# Fitting a minibinder to segregation and condensation protein B

The binder covers a mostly helical surface of segregation and condensation protein B from Thermotogota, where nonpolar side chains lie among charged ones. The 86-residue minibinder meets this surface mainly with its helices 1 and 3.

Target sequence: MQLKAAIEALIFASNGITLERLIKILEKDPEEIKRALEELKKEYEDEAHGVVLREVNGRYRFFTKPEYAGFVSKLSGRKYKNLTDTQMEVVALLLISGPIPKSEIDAFRGKDSSAVLSSLQRMGIVRKKRKGKSYLYQLSPSFVESTMLDEILKEVSQKLSSDGGES

Starting binder: MSKKKKAKEEAKKEVVKQLAPLLLEYVFNKPSGEIDEEVKKKLKKIVKLIKEKGLSEEVLEALIEVLKKYGFEELAEEFKKLYKEQ

Modelled complex:
């Protein structure tokens, strides 16, 4: 069995898979699987590939490379056609600050967010999850992963903090 | 940290916050990649923020560098254009 090829296929078909699940499916030595993953990561760094293999939140997944994000994002824009200004306001806040409770969203906006959050949940853009006695709102993982907007904003924030702290 | 440095750090955070609605508008509401008046309005808001809060041109250059890295060349060039016009 070509172990790297099997791992590659499982990562592609699953749209993100844990090491634990790879071990369970393949029934191979975990160290062999880890070595094959590192080899795959290195191979996909080559400029001939438009995707890179990364581990994010315990899952191995292919992501489009940064230099193609602008082209790729145009595909996502057609999927979530015509966000309203209010929807964009809430999505933008969750990109920067999520996961956060509704009370924090309302405080930031100065308005009740029940209707817009319900709308975004129906669109599959926002998730609500219970955390202790409260509910936290966050962007759905699929929405975040399909746009890479969170990664772009994070990189800008980091670059401004390091550069601007001295001027 | 001095009040002036703290104010500039808060202004940089606001720049990042304003970048989010710009990218959302461009990505989701302009599928052809058009830089129309709605996109320009959000670009101008960021440029105005940089200038009015006394942030250096290095802040603009950092934004442009990241935007280009992620394939938003046209948006980056429009930032440059609008910054020079104000």
């Amino acid at each position: 069995m070509q172990l790297k090829a099997a791992i590659e296929a499982l990562i592609f078909a699953s749209n993100g898979i844990t090491l634990e699940r790879l071990i369970k499916i393949l029934e191979k030595d975990p160290e062999e699987i880890k070595r094959a993953l590192e080899e795959l990561k290195k191979e996909y760094e080559d400029e001939a590939h438009g995707v890179v293999l990364r581990e994010v939140n315990g899952r191995y997944r292919f992501f489009t490379k940064p230099e193609y994000a602008g082209f790729v994002s145009k595909l996502s824009g057609r999927k979530y056609k015509n966000l309203t200004d209010t929807q964009m306001e809430v999505v933008a806040l969750l990109l920067i600050s999520g996961p956060i409770p509704k009370s924090e969203i309302d405080a930031f906006r100065g308005k009740d967010s029940s209707a817009v959050l319900s709308s975004l949940q129906r669109m599959g853009i926002v998730r609500k999850k219970r955390k202790g006695k409260s509910y936290l709102y966050q962007l759905s993982p699929s929405f975040v992963e399909s746009t890479m907007l969170d990664e772009i904003l994070k990189e800008v924030s980091q670059k401004l903090s390091s550069d601007g702290g001295e001027s | 940290m001095s009040k002036k440095k703290k104010a500039k750090e808060e202004a940089k955070k606001e720049v990042v916050k304003q970048l989010a609605p710009l990218l959302l508008e461009y990505v989701f509401n302009k599928p052809s990649g058009e830089i129309d008046e709605e996109v320009k309005k959000k670009l101008k808001k960021i440029v105005k923020l940089i200038k009015e809060k006394g942030l250096s041109e290095e802040v603009l250059e950092a934004l442009i560098e990241v935007l280009k890295k992620y394939g938003f060349e046209e948006l980056a060039e429009e930032f440059k254009k609008l910054y020079k016009e104000q």

All structures and binding effects described here are computed, not measured. Each trial modifies the current lead, the best design so far, and is compared with it.

## Trial 1: K17Y+V27Q+A62I

In the starting binder, K17 rests on target I96, V27 grazes target S73 and L149, and A62 meets target K159. What happens when all three change?

Prediction: Predicted affinity rises, and this variant becomes the current lead. Y17 contacts target A92, L93, I96 and F108 and hydrogen-bonds to the backbone of E89. Q27 settles against target S73, while I62 adds target L160. Broader nonpolar contact probably helps, but no single substitution can be credited.

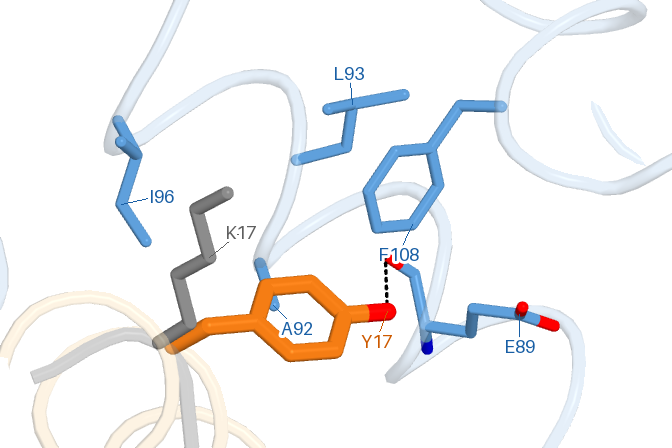
K17Y, with the old side chain gray, the new one orange, and target E89, A92, L93, I96 and F108 blue. These views use one predicted model apiece and draw its polar contacts as dashes; the text follows the consensus of the predictions, so the two can differ.

## Trial 2: S32P

Binder S32 lies in a loop, without lasting target contact. Does proline matter here?

Prediction: The variant scores far below the current lead and is dropped. P32 makes no lasting contact either, but binder Y17 loses its hydrogen bond, among other changes. Proline restricts the backbone, which may disturb how the preceding helix sits.

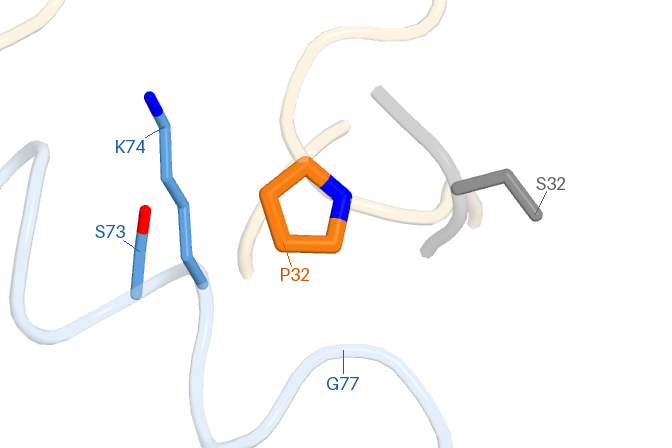
S32P near target S73, K74 and G77, with the old binder overlaid on the new pose.

## Trial 3: K8L

K8, early in binder helix 1, only brushes target E166. What does leucine do here?

Prediction: The substitution is predicted to be harmless but brings no gain, so K8 stays. L8 finds no steady partner, suggesting that this position contributes little to the interface.

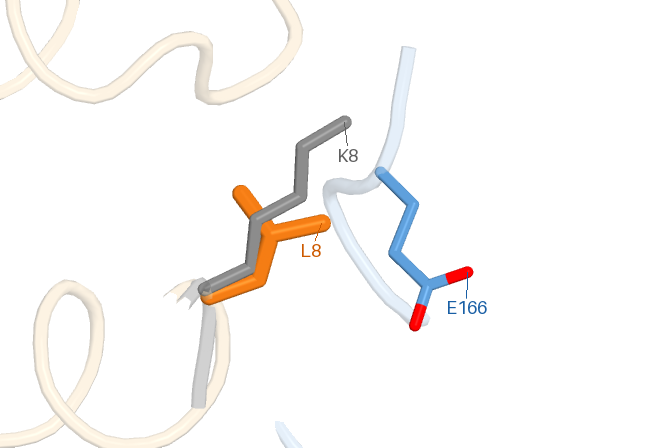
K8L beside target E166.

## Trial 4: L23K+E25K+E65P

Binder L23 contacts target L149 and I152, E25 touches target M88 near the similarly charged D85, and E65 forms a salt bridge with target K159. How do two lysines and a proline fare?

Prediction: The variant comes out far behind in the prediction and is discarded. It cannot be placed reliably on the target, so its contacts are unknown. A charge among nonpolar residues or a proline within helix 3 could be responsible.

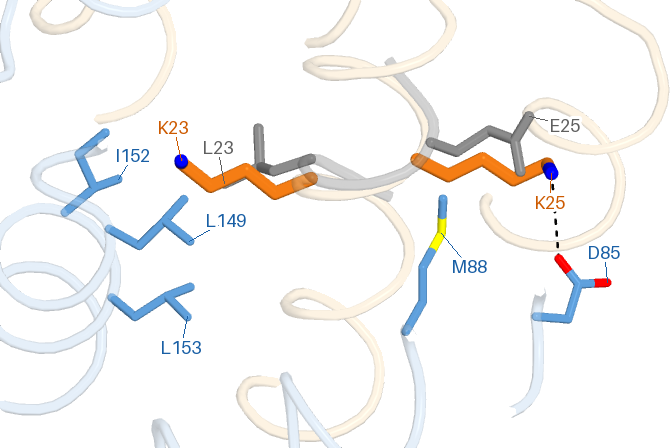
L23K+E25K with target D85, M88, L149, I152 and L153.

## Trial 5: P21L

P21 sits within binder helix 1, against target A92. What follows if it becomes leucine?

Prediction: Predicted affinity rises sharply, making this the current lead. L21 touches target M88 as well as A92. Nearby, binder A20 regains target L153, and binder L24 regains target A92 and L95, although binder K42 loses a salt bridge with target D85. Leucine probably helps by adding nonpolar surface and supplying the backbone NH that a regular helix needs.

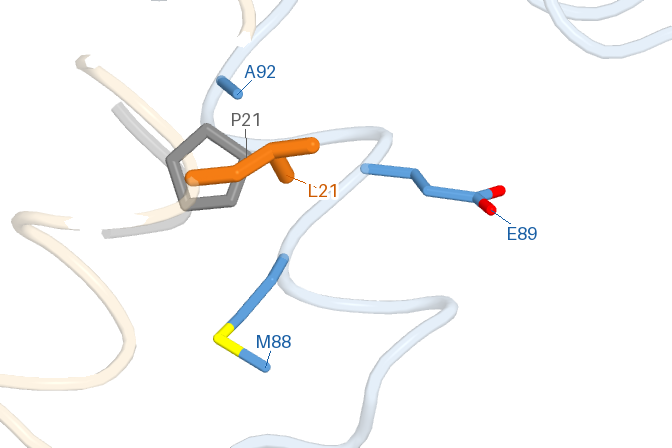
P21L beside target M88, E89 and A92.

## Trial 6: L82I

Binder L82, in helix 4, has no persistent target contact. Does isoleucine make a difference?

Prediction: The variant scores about level, and the current lead stands. I82 also stays off the target, which may explain why this conservative swap matters little.

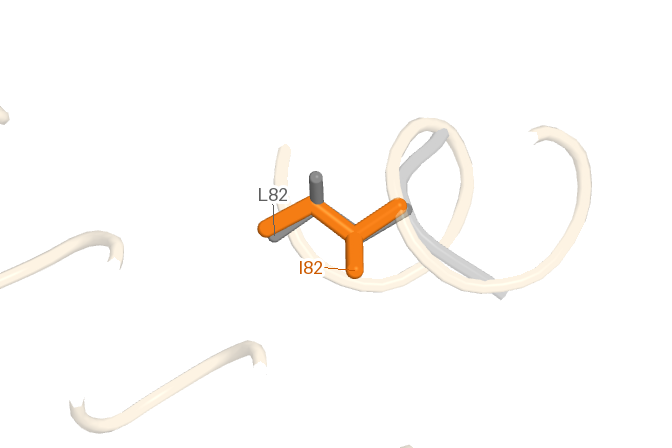
L82I, with no target residue near enough to show.

## Trial 7: Y70W

Y70, in binder helix 3, lies against target P66, A69, E151 and I152. It hydrogen-bonds to target E155 and, backbone to backbone, to A69 and G70. What does a larger ring do?

Prediction: Predicted affinity holds about steady, and Y70 is retained. W70 keeps most of these interactions, adding target M148 while losing the backbone bond to A69. The two rings appear to do similar work.

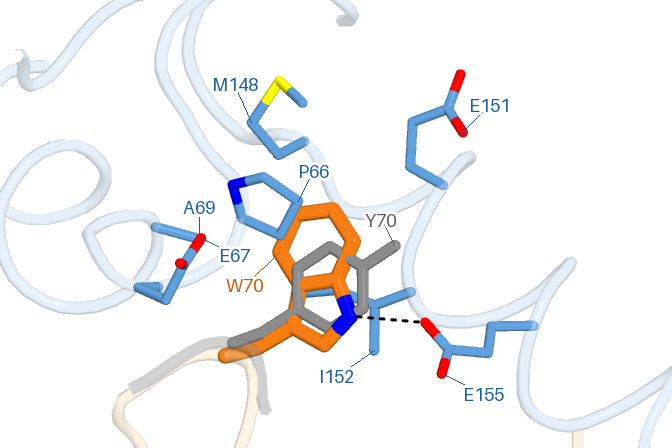
Y70W among target P66, A69, M148, E151, I152 and E155.

## Trial 8: L24K

L24, in binder helix 1, nestles among target M88, V91, A92, L95 and L149. How does lysine compare?

Prediction: Predicted affinity falls steeply, so L24 stays. K24 instead contacts target K81, L83 and M88, hydrogen-bonding to the L83 backbone. The binder shifts, and its Y17 loses target A92 and I96. The likely cause is that this nonpolar pocket cannot accommodate a charge.

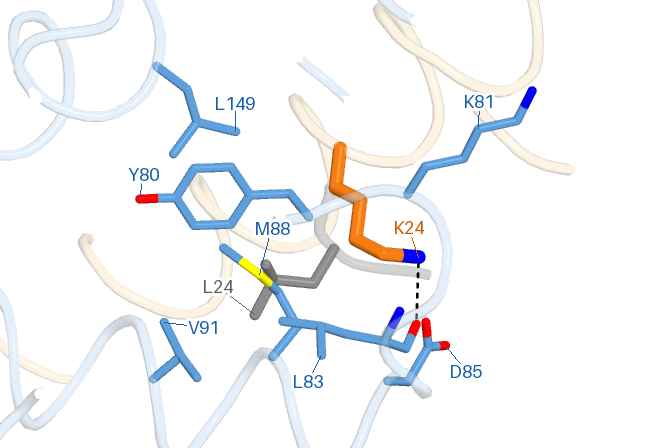
L24K with target K81, L83, M88, V91 and L149.

## Trial 9: L24D+F28H+Y70R

Binder L24 and Y70 occupy the sites just described, while F28 contacts target S76, Y80, L83, F143 and T147. What if all three become more polar?

Prediction: The combination is predicted to be very harmful and is set aside. No trustworthy bound arrangement emerges. Losing nonpolar packing at several sites is a plausible cause, though each substitution's share is unknown.

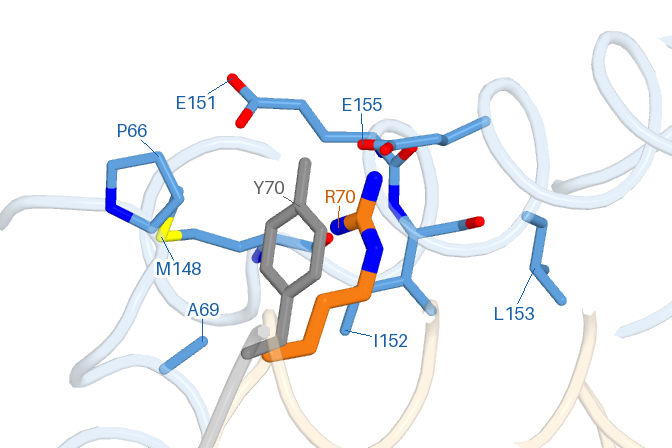
Y70R near target P66, A69, E151, I152 and E155, with the variant overlaid on the earlier pose.

## Trial 10: K12F+Y17L+F72S

Binder K12 touches target L160 and hydrogen-bonds to its backbone. Y17 covers target A92, I96 and F108, and loop residue F72 meets target A69, G70 and I152. What comes of adding one ring and removing two?

Prediction: The variant scores far below the current lead, which is kept. The binder shifts, with F12 touching target L160, S161 and G164, L17 retaining only target I96, and S72 lacking steady contact. Reduced packing at position 17 may contribute, but its effect is not isolated.

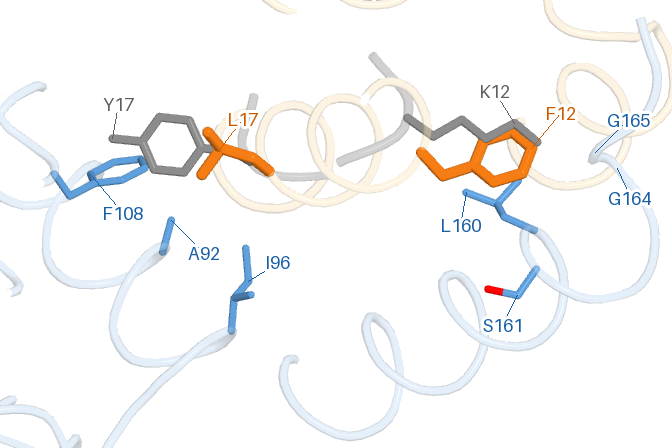
K12F+Y17L with target A92, I96, F108, L160, S161 and G164.

## Trial 11: A20L+L21M+E25R

In binder helix 1, A20 contacts target A92 and L153, L21 contacts target M88 and A92, and E25 touches target M88 near D85. What do longer side chains and a reversed charge bring?

Prediction: The variant comes out behind in the prediction and is not kept. L20 adds target L95 and I96, M21 trades target A92 for E89, and R25 forms a salt bridge with target D85. However, binder V16 and L19 both lose target L153. Extra bulk at position 20 might lift that stretch of helix, offsetting the new contacts.

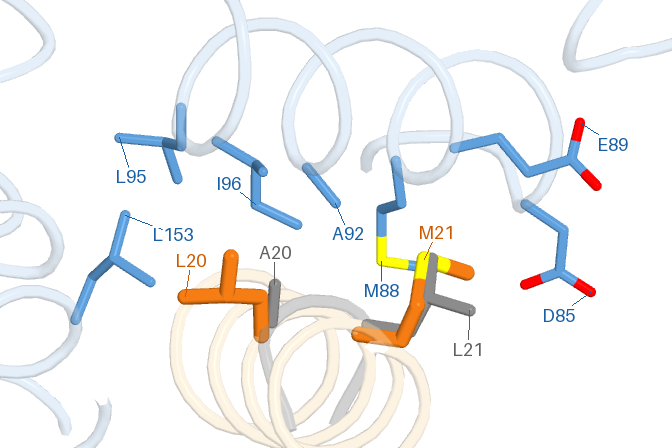
A20L+L21M among target M88, E89, A92, L95, I96 and L153.

## Trial 12: Y17L+L23I+Y70I

Binder Y17 rests on target A92, I96 and F108, L23 on target L149, and Y70 on the patch around target P66 and I152. How do these aliphatic replacements perform?

Prediction: Predicted affinity falls greatly, leaving the current lead in place. L17 and I23 keep their partners, but I70 touches only target I152 and loses the hydrogen bonds. Removing the ring at position 70 is one possible cause, though the other substitutions may share the cost.

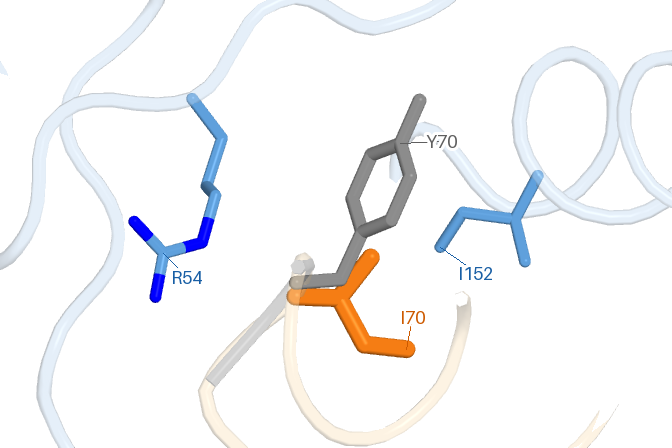
Y70I with target R54 and I152, the old binder overlaid on the new pose.

## Trial 13: L24F

Binder L24 fills the pocket lined by target M88, V91, A92, L95 and L149. What about a larger nonpolar residue?

Prediction: The substitution is predicted to be strongly harmful and is rejected. F24 keeps every partner and adds target F143, so the contacts alone do not explain the result. The rigid ring may fit the pocket less well than leucine.

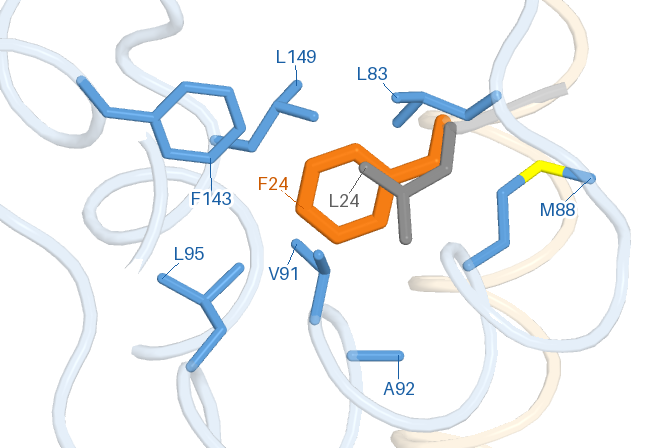
L24F among target M88, V91, A92, L95, F143 and L149.

## Trial 14: F72Y

Binder F72 leans on target A69, G70 and I152. Does an added hydroxyl matter?

Prediction: The designs come out roughly even, and F72 remains. Y72 keeps target G70 and I152, while binder F28 gains target G77. The hydroxyl forms no hydrogen bond with the target, so it probably adds little.

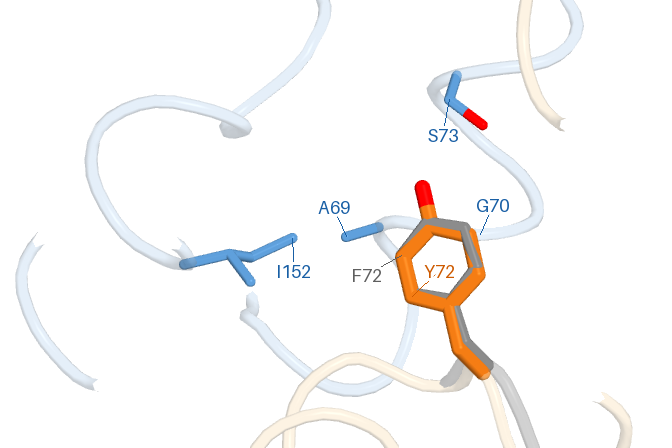
F72Y beside target A69, G70, S73 and I152.

## Trial 15: S32D+Y70F+F72L

Binder S32 now grazes target K74, while Y70 and F72 both touch target A69 and I152, and Y70 hydrogen-bonds to target E155. What is the effect of replacing all three?

Prediction: Predicted affinity is essentially unchanged, so the current lead is retained. D32 still grazes target K74, and L72 only skims target G70 and I152. F70 preserves the ring's packing but loses the hydrogen bonds to target E155 and A69. This suggests that packing at position 70 matters more than those bonds.

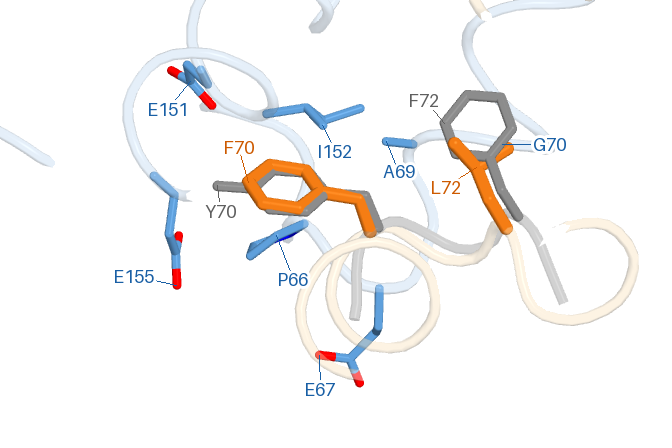
Y70F+F72L with target P66, A69, G70, E151, I152 and E155.

## What this target wants

The best design carries K17Y+P21L+V27Q+A62I, from trials 1 and 5. It comes out far ahead of the start in the prediction, with a confidently modelled interface.

Final binder: MSKKKKAKEEAKKEVVYQLALLLLEYQFNKPSGEIDEEVKKKLKKIVKLIKEKGLSEEVLEILIEVLKKYGFEELAEEFKKLYKEQ

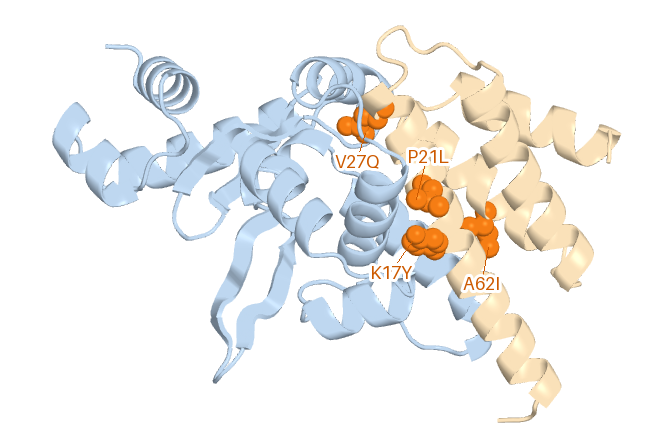
The final complex, with the target pale blue, the binder pale orange and the substituted side chains as orange spheres.

The predictions favor a largely nonpolar face on binder helix 1. Leucine at 21, against target M88 and A92, gives the only gain traced to a single substitution. Position 24 favors leucine over both lysine and phenylalanine, so shape appears to matter alongside hydrophobicity. Tyrosine at 17, a small residue at 20, leucine at 23 and phenylalanine at 28 also seem worth keeping, though that evidence comes from combined substitutions.

On binder helix 3, I62, L63 and V66 cover the stretch around target V156 and K159, while binder E65 and K69 form salt bridges with target K159 and E155. Position 70 appears to prefer an aromatic ring, with tyrosine, tryptophan and phenylalanine all tolerated.

The predictions argue against proline at binder positions 21 and 32, charges facing the nonpolar pocket, and assuming that extra bulk or extra contacts mean a better fit.